The starting design is a 92-residue minibinder that lays its first and fourth helices against a mostly helical, alanine-rich patch of ribose 1,5-bisphosphate phosphokinase PhnN from Hyphomicrobiales. All structures and changes in binding described here are computed predictions, not measurements.

Target sequence: MGKGVLVAVVGPSGVGKDTLIGHARAALAEEDGFVFVRRLVTRGENAFEDHDTLDEAAFAEGVESGRFPVSWRAHGLGYALPAATLDAIAAGAVVICNFSRGAIAAARERFPAVRVVAISAPDAILAARLIARGRETEQGVAARLAREAICAREIDPDLTIVNDRPIEQSGGELVAYLRSLRG

Starting binder sequence: SRPDKLIDALIDFLVNEVSKGELTKKQEKALQKELRKLVDKFNILPEEEIINRAKALFEKYLGYELSKKQFSIVIKIVKIILRMMKYFAAHQ

Folding the sequences together gives this model.
């Protein structure tokens, strides 16, 4: 009867995915049926804040035992959805998670309903933001932009949100979409 | 300027990615310089003309026609460069 859905939020690093997800979490905090899931990531503390950490042995054991509904590797790190994701979906929830584009196919094999929300910004705006922050060299920014363009997987998202506007606008689009899934 | 350094860095990346070490350092610098002059015409030439001339420059230096994969890389990176140049020109 009640049919849960996994909402995979994807997009390049620095595009503001976690900010938009955080906005939606706050906006929907008093509404039932929304579950915001943090993915598990191998390695200790890092700058990527919207995830929980596990060591490589725990990751390998969880993959071998089938504890994670979806797991993948990217950039030398292991990623997994926690087991609680399955329970939330079975309960009919709209489940939201920051996701890698490369894991979408696996998610679609595991969950009966998957929606993909792609967060984007024009290349020039991403570059301007990264340069203005001054945390990376121009060479580093160039390499990131170029590799994203060369290696980008083709994704057919259910929704694209262009994050070149105030958070209230871009976040409002995400909130409206999530609410529409509760039907 | 930092915008100019970013454009030059993208051109450096493009040359390295397409040529894969087949060019001498002197040839790489010459190609980088010609590519820079070409993309600086972003407000005069249409995008597809710039892309086609970039392809021809690579083929001149490499001595063979670019593969589909090499040309795809040229297209993707030149498009980024042109969008960046237009953005920075508009937001001086």
């Amino acid at each position: 009867m009640g049919k849960g859905v996994l909402v995979a939020v994807v997009g390049p690093s620095g595009v503001g995915k976690d900010t938009l997800i955080g906005h939606a979490r706050a906006a929907l905090a008093e509404e039932d049926g929304f579950v915001f899931v943090r993915r598990l990531v191998t390695r200790g503390e890092n700058a990527f804040e919207d995830h929980d950490t596990l060591d490589e042995a725990a990751f390998a054991e969880g993959v071998e035992s089938g504890r994670f509904p979806v797991s993948w590797r990217a950039h030398g790190l292991g990623y997994a959805l926690p087991a609680a994701t399955l329970d939330a979906i079975a309960a009919g929830a709209v489940v939201i998670c920051n996701f890698s584009r490369g894991a979408i196919a696996a998610a679609r094999e595991r969950f009966p309903a998957v929606r993909v929300v792609a967060i984007s910004a024009p290349d020039a705006i991403l570059a301007a933001r990264l340069i203005a922050r001054g945390r990376e060299t121009e060479q580093g920014v160039a390499a990131r932009l170029a590799r994203e363009a060369i290696c980008a997987r083709e994704i057919d998202p259910d929704l694209t949100i262009v994050n070149d506007r105030p958070i209230e606008q871009s976040g409002g689009e995400l909130v409206a979409y999530l609410r529409s899934l509760r039907g | 300027s930092r915008p100019d350094k970013l454009i030059d860095a993208l051109i450096d990346f493009l040359v390295n990615e397409v040529s894969k070490g087949e060019l001498t350092k002197k040839q790489e610098k010459a190609l980088q310089k010609e590519l820079r002059k070409l993309v600086d015409k972003f407000n005069i030439l249409p995008e597809e003309e710039i892309i086609n001339r970039a392809k021809a420059l690579f083929e001149k230096y490499l001595g063979y026609e670019l593969s589909k994969k090499q040309f795809s890389i040229v297209i993707k990176i030149v498009k980024i460069i042109l969008r960046m140049m237009k953005y920075f020109a508009a937001h001086q």

On binder helix 1, R2, K5 and L6 gather around target E138, while A9, L10, F13 and E17 follow the target from Q139 to I150. On helix 4, I73, K76 and I77 meet target A146, A149 and I150, and I80, R83, M84 and Y87 cover the stretch from D123 to A128. Every residue numbered above 92 belongs to the target. Each variant is made from, and compared with, the parent sequence, meaning the best binder so far.

The first variant, R2→V, replaces an arginine that forms a salt bridge with target E138 and hydrogen bonds to the backbone of I131 and E136. Predicted affinity is higher, and this becomes the parent sequence. The valine only grazes I131 and E138, while binder F88 gains target A124, L6 loses V141 and M84 loses A127. These contacts do not readily explain the gain.

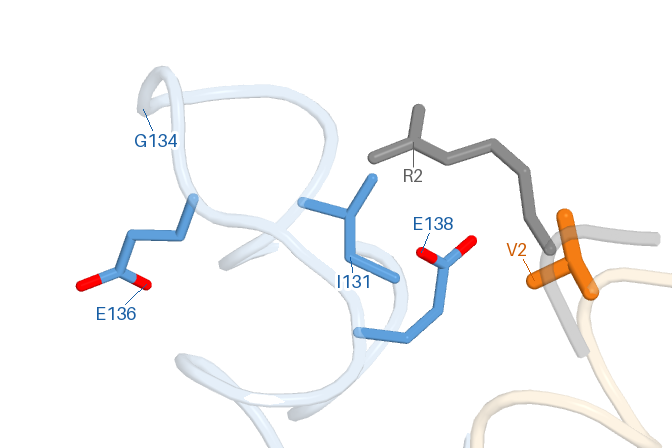
R2→V near target I131, E136 and E138, with the old side chain gray, the new one orange and target residues blue. Only one of the repeated predictions is pictured each time, with dashes for its possible hydrogen bonds; the text counts only contacts that most of the models share.

I73→K + K76→L changes two helix 4 residues: the isoleucine rests on target I150, and the lysine touches A149 and hydrogen bonds to the I150 backbone. The variant scores far below the parent sequence, with no reliable placement on the target. Putting a charge against I150 and removing a hydrogen bond donor could each be costly.

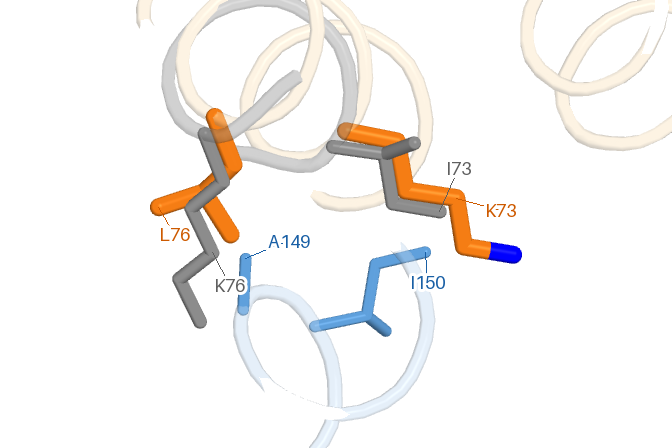
I73→K + K76→L beside target A149 and I150.

L10→A + K76→I + I80→K + M84→E alters the contacts of L10 with target A142, K76 with A149 and I150, I80 with D123, and M84 with D123 and A124. The modelled interface deteriorates sharply and its geometry is uncertain. Lost nonpolar packing and newly buried charges are plausible causes.

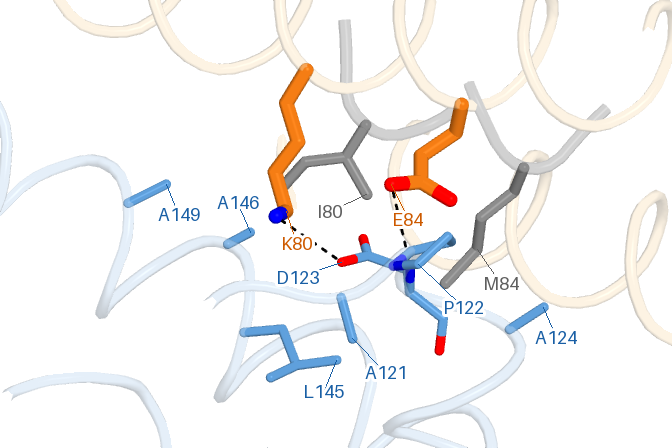
I80→K and M84→E among target D123, A124, L145 and A146.

L6→W enlarges a helix 1 leucine that lies against target A142. This is a much poorer predicted binder, without a dependable docking position. The indole ring may be too large for the space between binder and target.

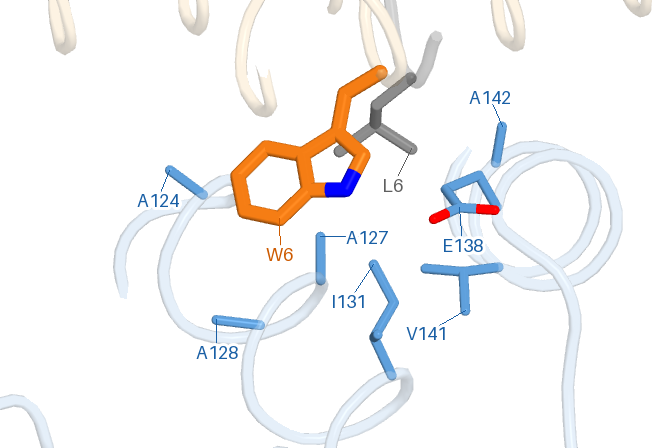
L6→W with target A127, I131, V141 and A142.

On helix 4, M84→Y replaces a methionine touching target D123 and A124. Predicted affinity is far lower, and the model cannot settle on a bound arrangement. A flexible methionine probably fits this surface where a rigid ring cannot.

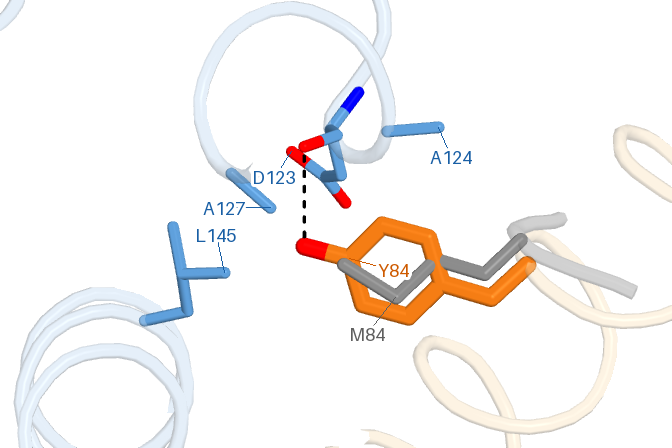
M84→Y near target D123, A124, A127 and L145.

In A9→V + F13→L + I77→R + M84→G, the old A9 touches target Q139, F13 spans A143, A146, R147 and I150, I77 meets A146, and M84 meets D123 and A124. The result scores far below the parent sequence and yields no trustworthy contacts. It likely strips packing from both helices while crowding an arginine against a nonpolar patch.

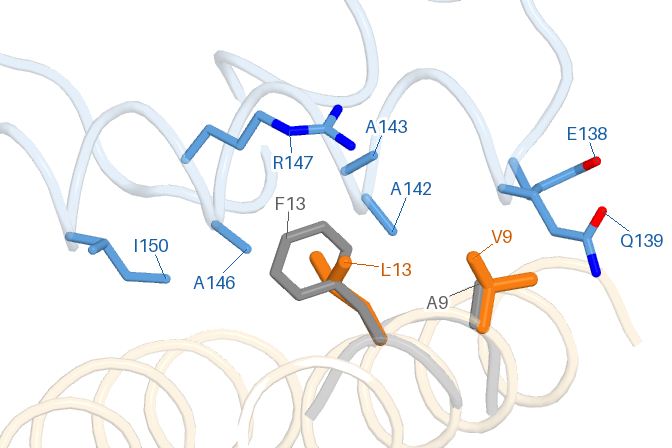
A9→V and F13→L laid onto the earlier design's pose, near target Q139, A143, A146 and R147.

K5→N + L10→W + I77→F + I80→M changes residues that contact target E138, A142, A146 and D123, respectively. The modelled interface deteriorates greatly, leaving the binder's position unresolved. The larger aromatics may hold the helices away from the target, though no single mutation can be blamed.

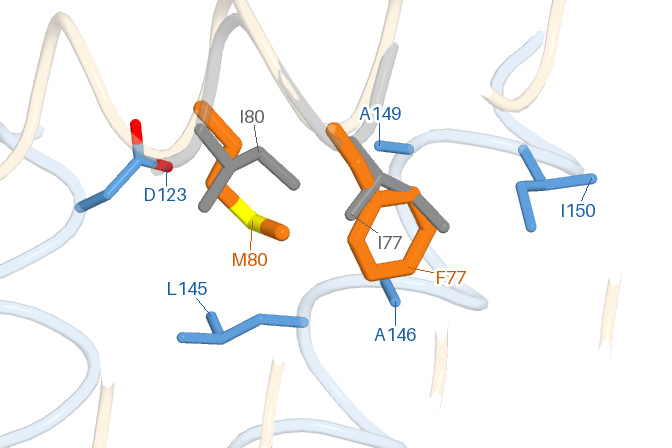
I77→F and I80→M laid onto the earlier design's pose, near target D123, A146 and I150.

I80→V trims the side chain lying against target D123. Predicted affinity is about unchanged, and the parent sequence stays. Valine still reaches D123, while binder L6 picks up V141 and Y87 picks up P122. Isoleucine's extra carbon appears dispensable here.

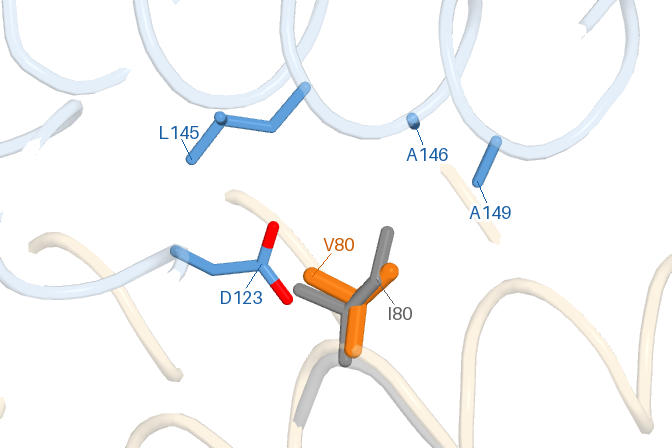
I80→V with target D123, L145, A146 and A149.

F13→D + K76→Y replaces the ring spanning target A143 to I150 and the lysine bonded to the I150 backbone. This variant is a far poorer predicted binder, and no convincing complex emerges. Aspartate seems ill suited to covering alanine methyl groups, and tyrosine may fail to reproduce the lysine's hydrogen bond.

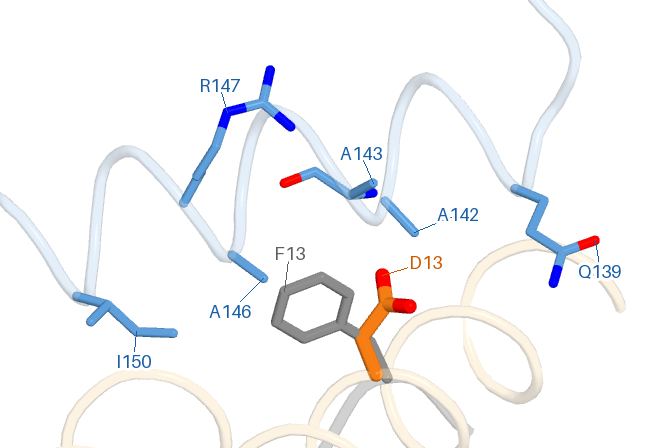
F13→D facing target A143, A146, R147 and I150.

A9→L + I73→L puts leucines where the binder touches target Q139 and I150. Predicted affinity is much lower, with the binding mode left uncertain. Both mutations stay nonpolar, so shape is the likely issue: position 9 may lack room, or position 73 may need isoleucine's branching.

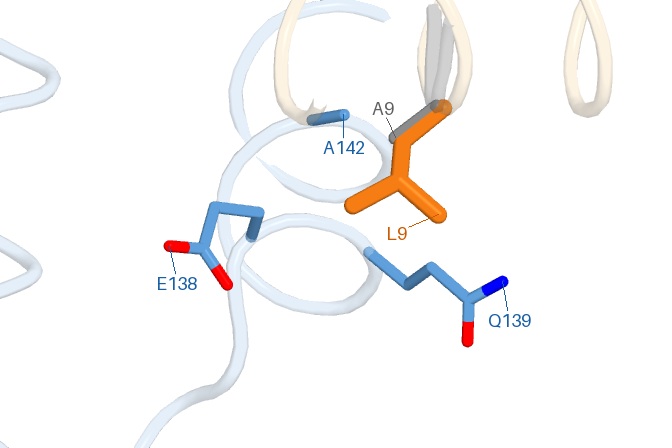
A9→L laid onto the earlier design's pose, beside target E138, Q139 and A142.

F13→L + E17→D + I80→F + R83→I alters the ring over target A146, a glancing contact with I150, and both packing and a salt bridge at D123. It scores far below the parent sequence and cannot be placed with confidence. Reduced coverage, crowding at position 80 and the missing charge pair could all contribute.

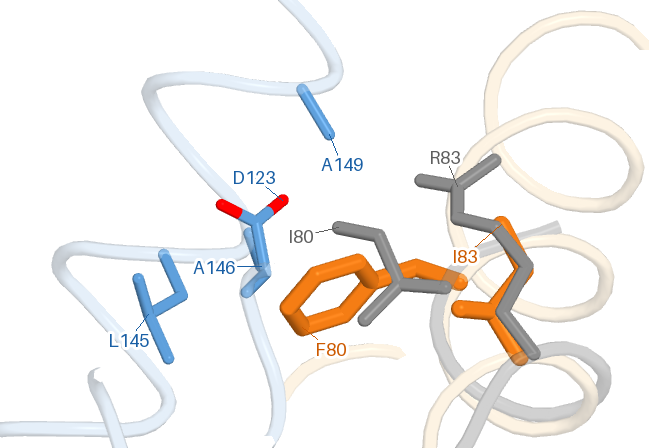
I80→F and R83→I around target D123, L145, A146 and A149.

L10→Y + I80→L changes the leucine on target A142 and the isoleucine on D123. The modelled interface improves, and both mutations enter the parent sequence. Y10 reaches L145 and A146 as well as A142, and L80 keeps D123. Elsewhere, binder L6 shifts from A142 to A127, K76 gains packing against I150, Y87 gains P122, and K5 leaves E138. The tyrosine's wider coverage of nonpolar surface may help, but its effect is not separated from that of L80.

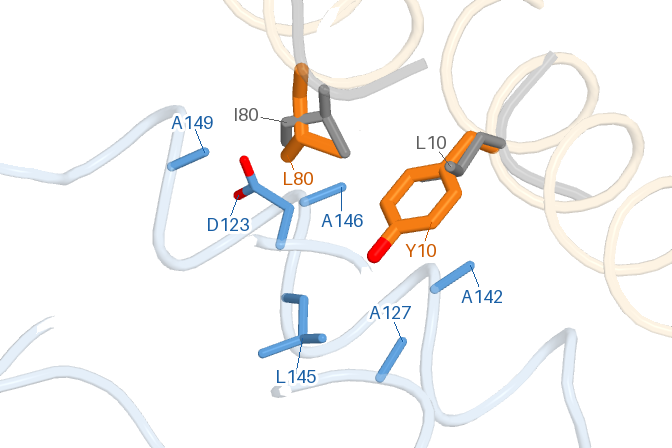
L10→Y + I80→L with target D123, A142, L145 and A146.

L6→A + L80→Q replaces the leucines now resting on target A127 and D123. Predicted affinity is far lower. A6 merely brushes I131, Q80 contacts D123 and hydrogen bonds to it, and binder A9 gains E138. The added hydrogen bond apparently cannot make up for the hydrophobic packing given up.

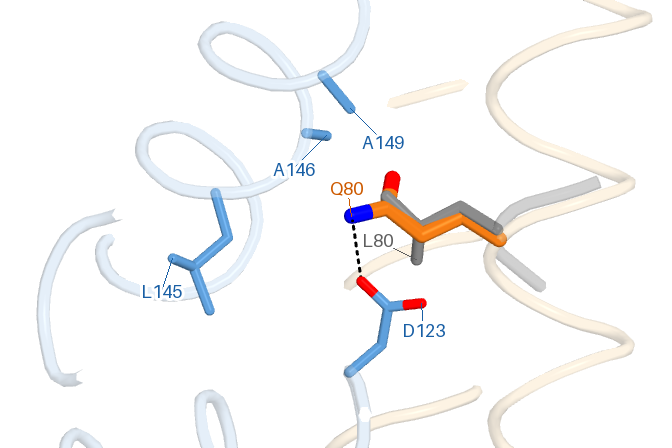
L80→Q beside target D123, L145, A146 and A149.

I77→V shortens a helix 4 residue that touches target A146 and I150. It scores level with the parent sequence and is not carried forward. Valine keeps I150 and loses A146, suggesting that this position's contact with A146 adds little.

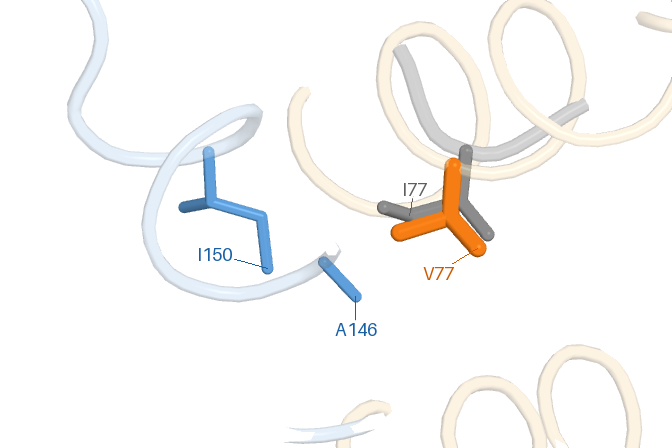
I77→V next to target A146 and I150.

V2→R + K5→R + I77→V + L80→I changes two helix 1 residues with no consistent target contact, along with I77 on A146 and I150 and L80 on D123. The combination is a better predicted binder and becomes the parent sequence. R5 forms a salt bridge with target E138, which R2 only skims, while V77 holds I150 and I80 holds D123. Charge pairing at E138 is one possible reason, but the contributions cannot be separated.

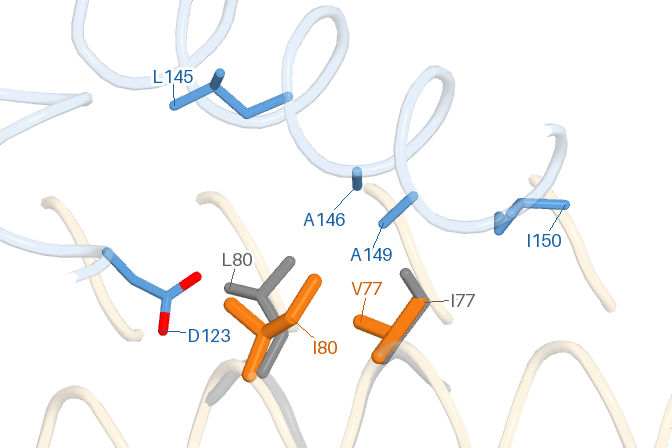
I77→V and L80→I with target D123, A146 and I150.

R5→N exchanges the arginine paired with target E138 for a short, neutral side chain. The modelled interface holds steady overall, and the parent sequence keeps R5. Asparagine scarcely reaches E138, so this salt bridge seems to matter little and is unlikely to explain the preceding gain alone.

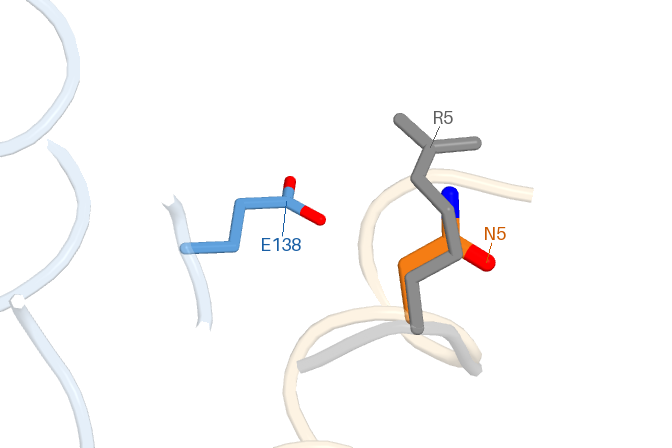
R5→N beside target E138.

A9→E + F13→W enlarges both the alanine on target Q139 and the ring over A143, A146, R147 and I150. Predicted affinity is far lower, with no well-defined bound orientation. Glutamate may be cramped or repelled by nearby target E138, and tryptophan may overfill the phenylalanine's site.

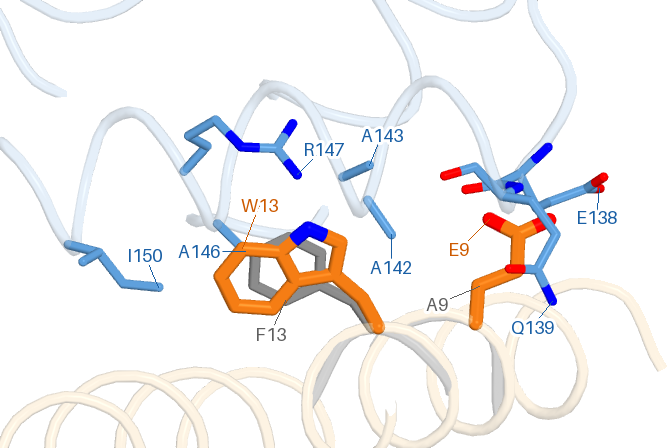
A9→E + F13→W laid onto the earlier design's pose, near target E138, Q139, A146 and R147.

The best design overall is the one produced by V2→R + K5→R + I77→V + L80→I. Positions 2 and 80 are back to their starting residues, so its net difference from the start is K5→R + L10→Y + I77→V. It scores far above the starting design, and its interface is predicted with confidence.

Final binder sequence: SRPDRLIDAYIDFLVNEVSKGELTKKQEKALQKELRKLVDKFNILPEEEIINRAKALFEKYLGYELSKKQFSIVIKVVKIILRMMKYFAAHQ

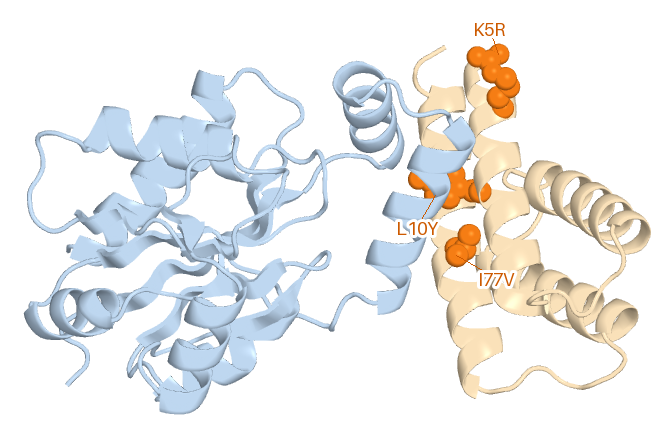
The whole final complex, with the target pale blue, the binder pale orange and side chains that differ from the start as orange spheres.

The predictions favor two helices that fit closely over the target's small nonpolar side chains. On binder helix 1, that means leucine at 6 against target A127, alanine at 9 against Q139, tyrosine at 10 over A142 and A146, and phenylalanine at 13 across A143 to I150. On helix 4, they favor isoleucine at 73 and isoleucine or valine at 77 against I150, a medium-sized aliphatic residue at 80 and methionine at 84 against D123, and aromatic Y87 and F88 around A124. The best model also pairs binder R83 with target D123, E17 with R147, and K76 with the I150 backbone, whereas salt bridges to E138 from positions 2 and 5 appear optional.

The clearest things to avoid are tryptophan at 6 and tyrosine at 84, each of which sharply lowers predicted affinity on its own. With less certainty, because the evidence comes from combined mutations, the predictions also disfavor enlarging A9, replacing F13 or K76, and putting charged or polar side chains at 73, 77, 80 or 84.